User: A tyrosine sits among glutamates and leucines on a helix near the C-terminus of my target, a PaaX-family transcriptional regulator from Alicyclobacillus. What would a nanobody need to bind there?

Target: MRPASLCFTIFGDNFRDLNVKVWVGSLIRYLGALGVTENAARVTFSRMVQQGLLEVFRNGQKSYYALSEQGKRRILDGVRRVYNWEEPRWDREWQVVVCNVSQLERETRERLRHELEWMGFGSLGRDLWVSPHKRYNALRQMLEEYGLTNRVHVFTALYEGPQFMQDVVHQAWDMEDVARRYDAFVVEFSSRHQMFHQKMVMGELTAEEAFVERTQLVHEFRKFLFIDPRLPTELLPPDWIGNEARQLFRRHHEFLSPLAERYFYEHLELLD

Starting nanobody: EVQLVESGGGLVQAGGSLRLSCVASGITLRNNAMAWYRQPPGNERDWVATIYKSHPFYADSVKGRFTVSRDNAKNTLYLQMNSLEPEDTATYYCWDIPRAIWGQGTLVTVSS

The two are predicted to dock like this:
Amino acid sequence: MRPASLCFTIFGDNFRDLNVKVWVGSLIRYLGALGVTENAARVTFSRMVQQGLLEVFRNGQKSYYALSEQGKRRILDGVRRVYNWEEPRWDREWQVVVCNVSQLERETRERLRHELEWMGFGSLGRDLWVSPHKRYNALRQMLEEYGLTNRVHVFTALYEGPQFMQDVVHQAWDMEDVARRYDAFVVEFSSRHQMFHQKMVMGELTAEEAFVERTQLVHEFRKFLFIDPRLPTELLPPDWIGNEARQLFRRHHEFLSPLAERYFYEHLELLD
Amino acid sequence: EVQLVESGGGLVQAGGSLRLSCVASGITLRNNAMAWYRQPPGNERDWVATIYKSHPFYADSVKGRFTVSRDNAKNTLYLQMNSLEPEDTATYYCWDIPRAIWGQGTLVTVSS
């Protein structure tokens, strides 16, 4: 696991207010529980400062780190979104992106495809992308950044067939792959939930172990923010496995939280 | 024996205020991380606020309306709840984080 990524997970999962200055010793302790050496942690913090993600504050012999505005935004757009996984009601409208990609250079065509897919658009062929979500601001910014505003058309449209809506979804997104990844998550963390529950009942679950497990849980589940297009319920099969994965995530997270919070606050030091 | 006893709950109209208290015995609250949680009817417990030394933290749903504080001389944790909404209806629990001890809860009902 990358130490900077774990650092962001720790900040997002434990700090309810991101406007805090955290003692370096606390951060080293938390990363140490996750197997990161003190040297690796210090190198990581220095690199994050150089990248504009953290800021350093000194008070006497102690150093404290705070998230920069860029660092806070990365957490709000990333790990924090796993806790607010609400799906809006779909108005049955599609945002449609059309571009004659044969008239683009290969590198530009691949960048456009990559950016649209990263936004959650699904492809209905070479020149056509669809999303049930309104990605207006992000789409406009991306097109302006790449100089493509004169090459792309964007519509809001109603789908009228002739294929069924499920056929559109299966063509546009590889939801079988997403389902397999959720299934793997559910299989693994159901087993871990049972094991940790047994350790709790036997009085053998430590606060450190709960902190480590909750951090790993969040770290693995946040990966779905990048692969799941989060389609509206109307476009998903009944009993969508992603719902089971989210329910398991919430249940395991809540189960671990009392002991994990004990470990966190036991080692926490903030600058006043 | 360590105990946490919540009080101050009751029925209040929307827009009203309540002050919850959590009195600790058998432990000293000074410098302990302490939290308030709430359990709405038929739902799971939700985090409301935490106080760590002099640092209060709040859930987004209560920020600006609720204030957590403690009086070390009285060994008491407080939750001042203002501008109450029907969605704030819940049983409120005091939580001592270092010892993993819950209080018994105090019911708050907010009528529209």

Reply: We can compare designs to see, though every structure and binding effect here, however plausible, is a prediction and not a measurement. Numbering runs sequentially along each chain. Substituted residues belong to the nanobody, and those they touch belong to the target.

User: What does A33F do in CDR1?

Reply: The starting nanobody has no reliable placement, so A33 has no known partners. Predicted affinity falls. The variant's position is also uncertain, leaving no structural explanation.

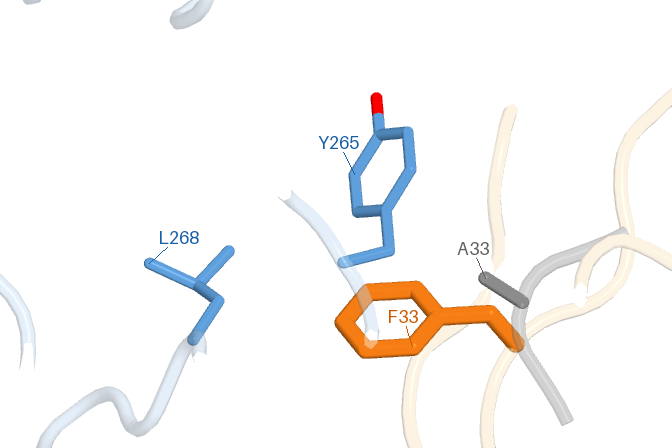
A33F near target Y265 and L268, with the old side chain gray, the new one orange and target residues blue. Only one of the repeated predictions is pictured each time, with dashes for its possible hydrogen bonds; the text goes by what most predictions agree on, which may be fewer bonds.

User: And Y52I+A100Q, in CDR2 and CDR3?

Reply: Neither original residue has dependable contacts. The pair is predicted to be damaging, and with the complex still unsettled, neither can be singled out.

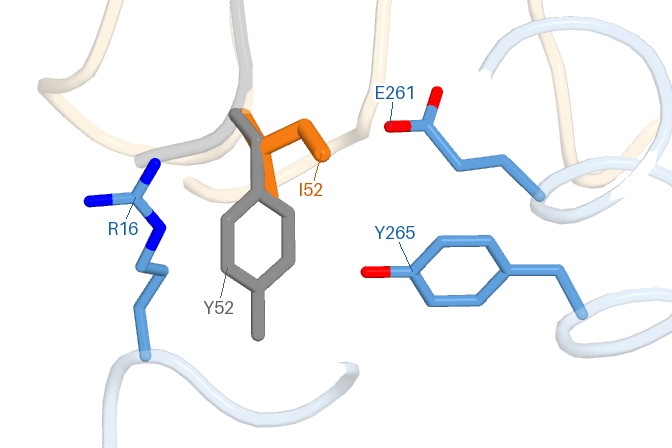
Y52I near target R16, E261 and Y265, with the old binder overlaid on the new pose.

User: What about I97G in CDR3?

Reply: The partners of I97 are likewise unknown. Predicted affinity falls, again without a trustworthy placement. Glycine may loosen the loop, but the starting sequence remains the current lead.

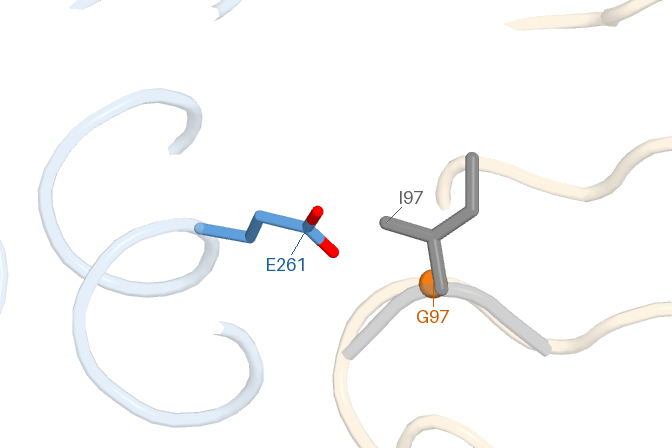
I97G near target E261, with the old binder overlaid on the new pose.

User: How does A100I fare?

Reply: A100 has no established contacts. Predicted affinity rises sharply, and this design becomes the current lead. The nanobody now docks convincingly, with I100 against target P258, L259 and R262. The larger nonpolar side chain probably anchors CDR3 on this helix.

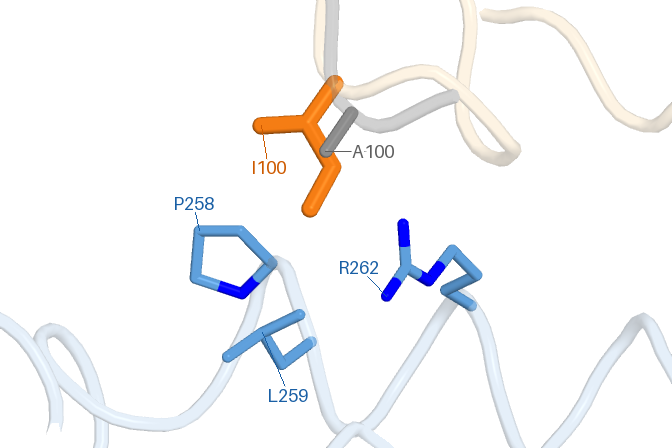
A100I with target P258, L259 and R262.

User: What happens with K53L+S54L in CDR2?

Reply: In the current lead, K53 grazes target L268 and S54 grazes D272. Together the substitutions are predicted to be severely damaging, and the docking becomes unreliable. Two leucines may suit this probably exposed edge poorly.

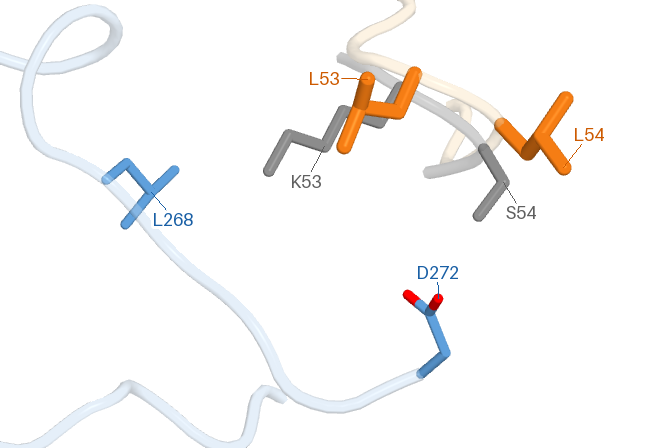
K53L+S54L overlaid on the earlier pose, near target L268 and D272.

User: And Y52I by itself?

Reply: Y52 rests against target Y265 and L268 and hydrogen-bonds to the L268 backbone. Predicted affinity falls steeply, and no clear binding mode survives. Isoleucine offers neither ring nor hydroxyl, so being nonpolar seems insufficient here.

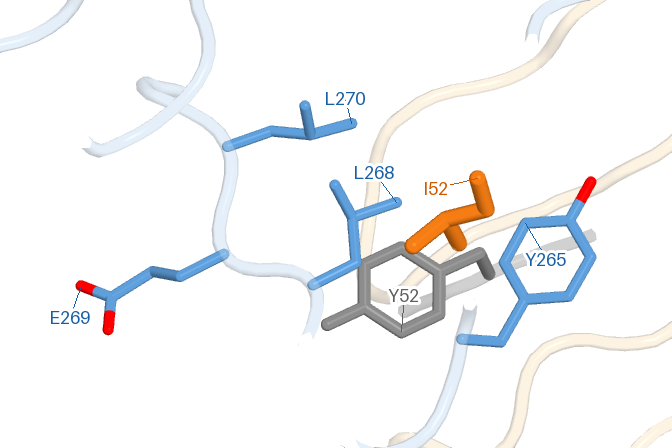
Y52I with target Y265, L268, E269 and L270.

User: What does T50Y do in CDR2?

Reply: T50 only brushes target Y265. The model predicts heavy damage to binding and cannot place the variant securely. There may be no room for another ring.

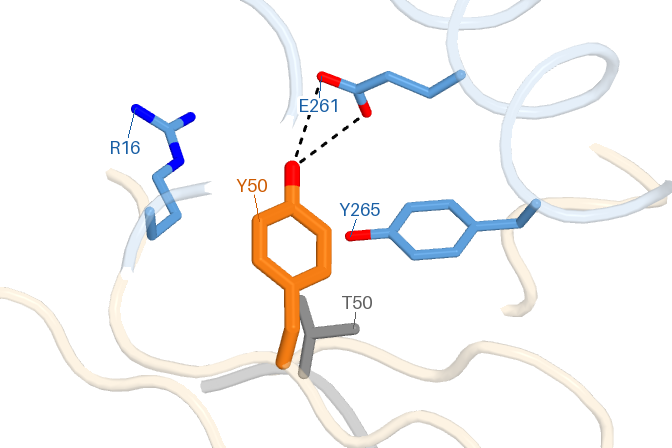
T50Y with target R16, E261 and Y265.

User: How about Y52R+F57Y?

Reply: Y52 holds target Y265 and L268, while F57, also in CDR2, lies against R16, D17 and V20. Predicted affinity falls a long way, and the placement is doubtful. Losing Y52 could be enough, so this says little about tyrosine at 57.

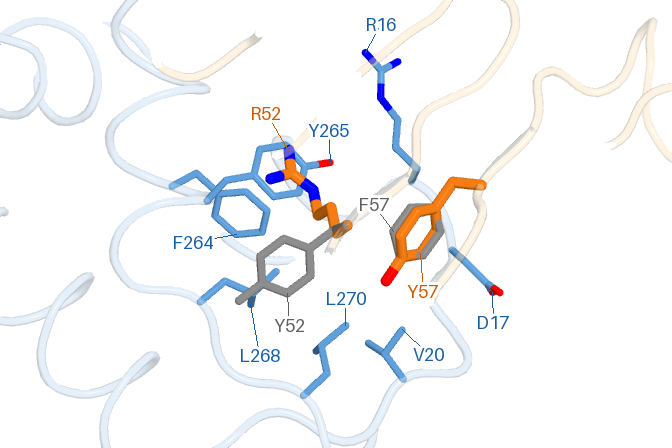
Y52R+F57Y overlaid on the earlier pose, near target R16, D17, V20, Y265 and L268.

User: And Y52S?

Reply: This replaces the same ring and its hydrogen bond to target L268. It is predicted to be very damaging, with no dependable docking. Serine keeps a hydroxyl but is presumably too short to reach that backbone.

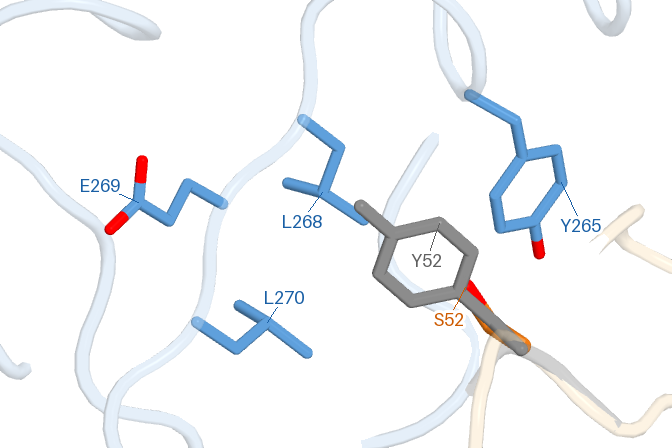
Y52S overlaid on the earlier pose, near target Y265, L268, E269 and L270.

User: What comes of I100V?

Reply: I100 spans target P258, L259 and R262. With valine, predicted affinity falls. V100 reaches only P258, suggesting that isoleucine's extra carbon matters. Elsewhere, nanobody Y52 gains contact with L270, and H55 loses its packing against D272.

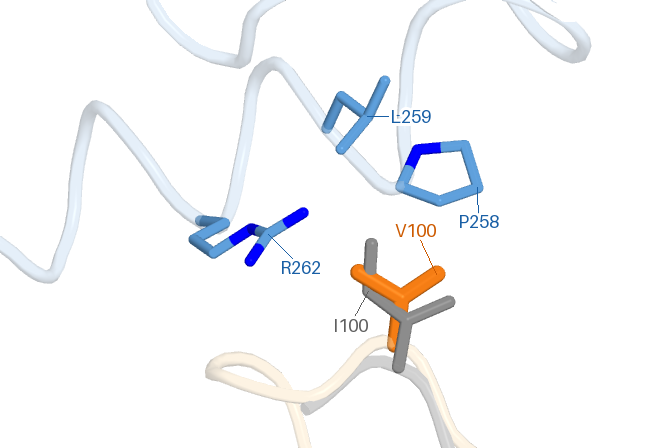
I100V with target P258, L259 and R262.

User: What about H55Y+I97Y?

Reply: H55 in CDR2 touches target L270 and hydrogen-bonds to D272, while I97 lies against E261 and Y265. A large fall in affinity is predicted, and the arrangement becomes uncertain. Crowding is plausible, but either substitution could be responsible.

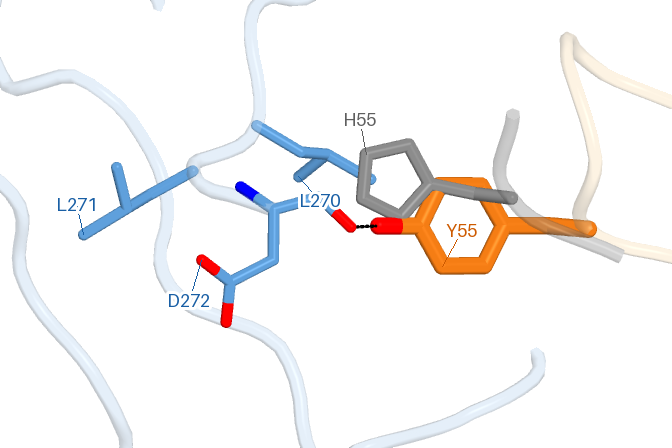
H55Y with target L270, L271 and D272.

User: How does Y52W compare?

Reply: Y52 supplies both packing and the hydrogen bond to target L268. Tryptophan is predicted to be damaging, though less so than isoleucine or serine. W52 stays docked, touching Y265, L268, E269 and L270, but lacks the hydrogen bond. A ring seems to preserve the pose, while extra contact apparently cannot replace that bond.

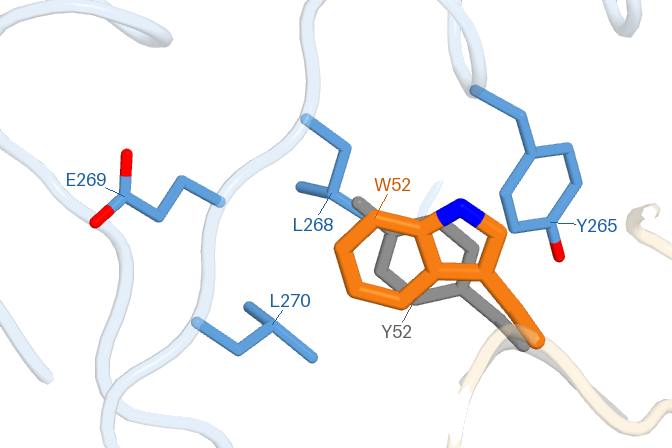
Y52W with target Y265, L268, E269 and L270.

User: And H55F+F57W?

Reply: H55 meets target L270 and D272, hydrogen-bonding to the latter, and F57 covers R16, D17 and V20. The pair is predicted to be advantageous and joins A100I in the current lead. F55 keeps both neighbors without the hydrogen bond. W57 retains R16 and D17 and trades V20 for Y265 and L270, which nanobody Y52 now also touches. Better burial of L270 may explain the gain, though neither substitution can claim it alone.

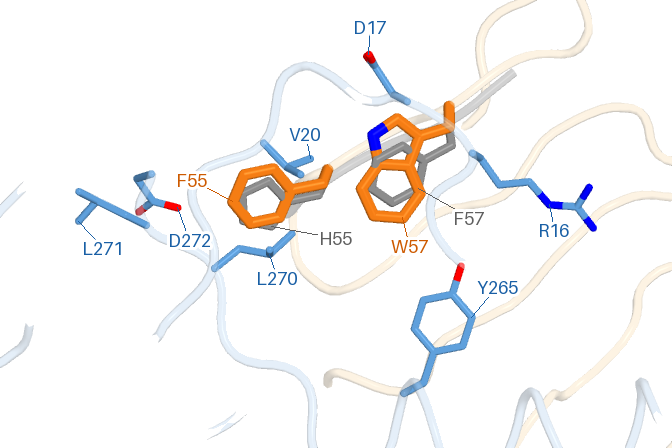
H55F+F57W with target R16, D17, V20, Y265, L270 and D272.

User: What does T50E+W57E do?

Reply: T50 lightly touches target R16 and Y265, and W57 bridges R16, D17, Y265 and L270. Predicted affinity falls drastically, with no credible placement. Although R16 is positive, the pair removes a broad ring and brings negative charge near D17, probably a poor exchange.

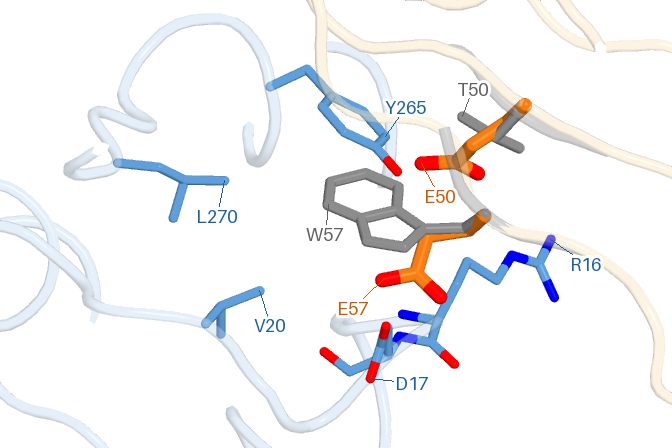
T50E+W57E overlaid on the earlier pose, near target R16, D17, Y265 and L270.

User: How about Y52W+P98I?

Reply: Y52 contacts target Y265, L268 and L270, and the backbone of P98 in CDR3 hydrogen-bonds to R262. This design is predicted to be highly damaging, and its docking is unresolved. Y52W is already unfavorable in an earlier lead, so the share of P98I is unclear.

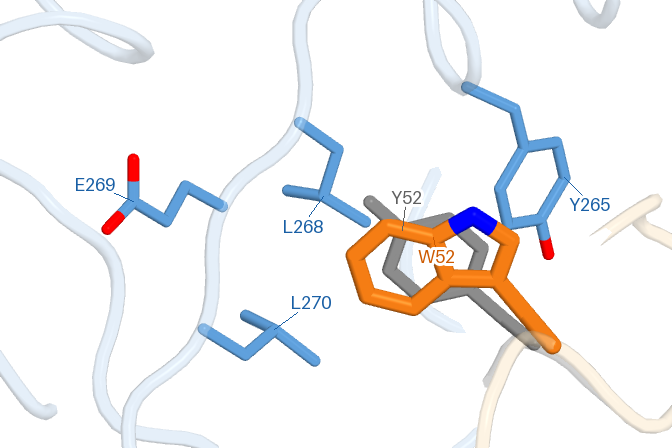
Y52W with target Y265, L268, E269 and L270.

User: And P98M?

Reply: P98 contributes that backbone hydrogen bond to target R262. Predicted affinity rises, and P98M enters the current lead. M98 gives up the bond but settles against Y265 and E266. Its long, flexible side chain probably covers surface that proline cannot reach.

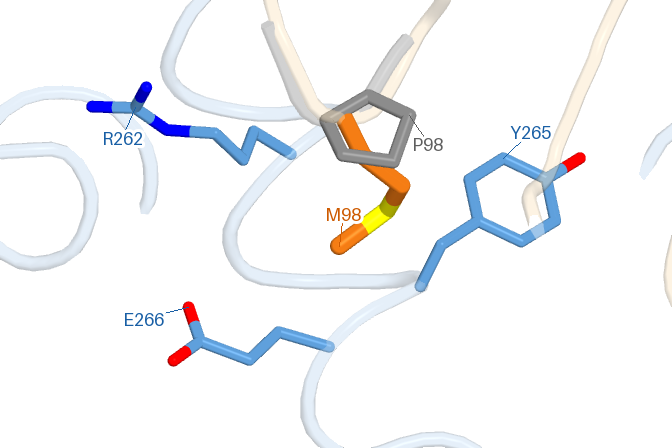
P98M with target R262, Y265 and E266.

User: What happens with Y52E+I97L?

Reply: Y52 still holds target Y265, L268 and L270, and I97 meets E261 and Y265. Predicted affinity falls greatly, and the binding mode is uncertain. Replacing the ring with a charge near an acidic stretch could suffice, leaving the effect of I97L unknown.

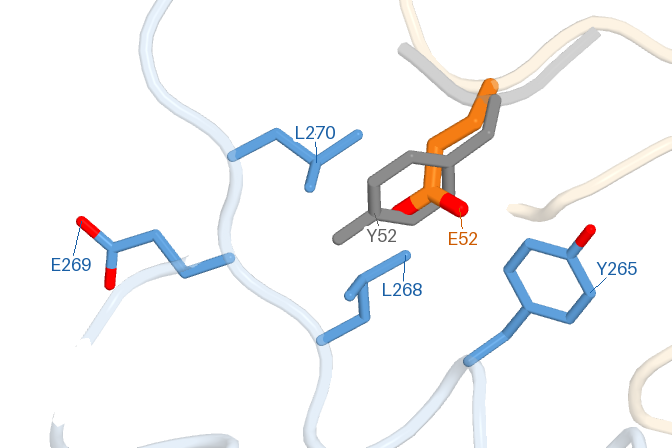
Y52E overlaid on the earlier pose, near target Y265, L268, E269 and L270.

User: Which design comes out best overall?

Reply: The one carrying H55F+F57W+P98M+A100I. It has a confidently modeled interface and far higher predicted affinity than the start.

Final nanobody: EVQLVESGGGLVQAGGSLRLSCVASGITLRNNAMAWYRQPPGNERDWVATIYKSFPWYADSVKGRFTVSRDNAKNTLYLQMNSLEPEDTATYYCWDIMRIIWGQGTLVTVSS

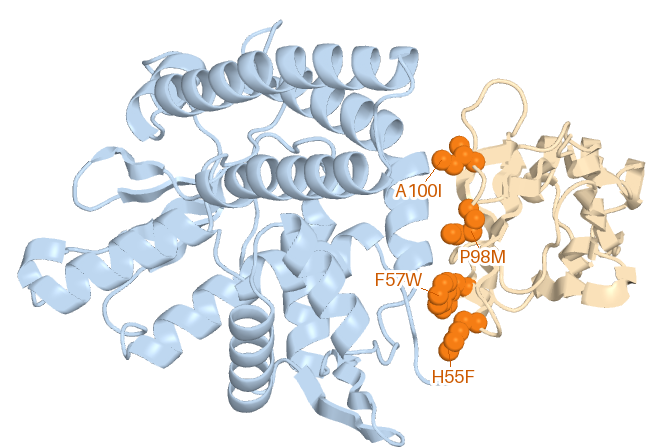
The final complex, with the target pale blue, the nanobody pale orange and the substituted side chains as orange spheres.

User: So what does this target want from a binder?

Reply: The predictions favor surrounding target Y265 with nonpolar and aromatic side chains, here nanobody A33, Y52, W57, I97 and M98. Position 52 favors tyrosine, which combines a ring with a hydrogen bond to the L268 backbone. Position 100 favors isoleucine over alanine or valine, reaching P258, L259 and R262, and position 98 favors methionine over proline. F55 and W57 are favored as a pair around target L270.

In support, nanobody S54 hydrogen-bonds to target D272, W95 rests on P258, and framework Y37 and W47 engage R16. Framework E44 lies near target E254, a possible repulsion that remains untested.

The predictions argue against replacing Y52, shortening I100 or putting tyrosine at 50. With less certainty, they also discourage phenylalanine at 33, glycine at 97, paired leucines at 53 and 54, and paired glutamates at 50 and 57.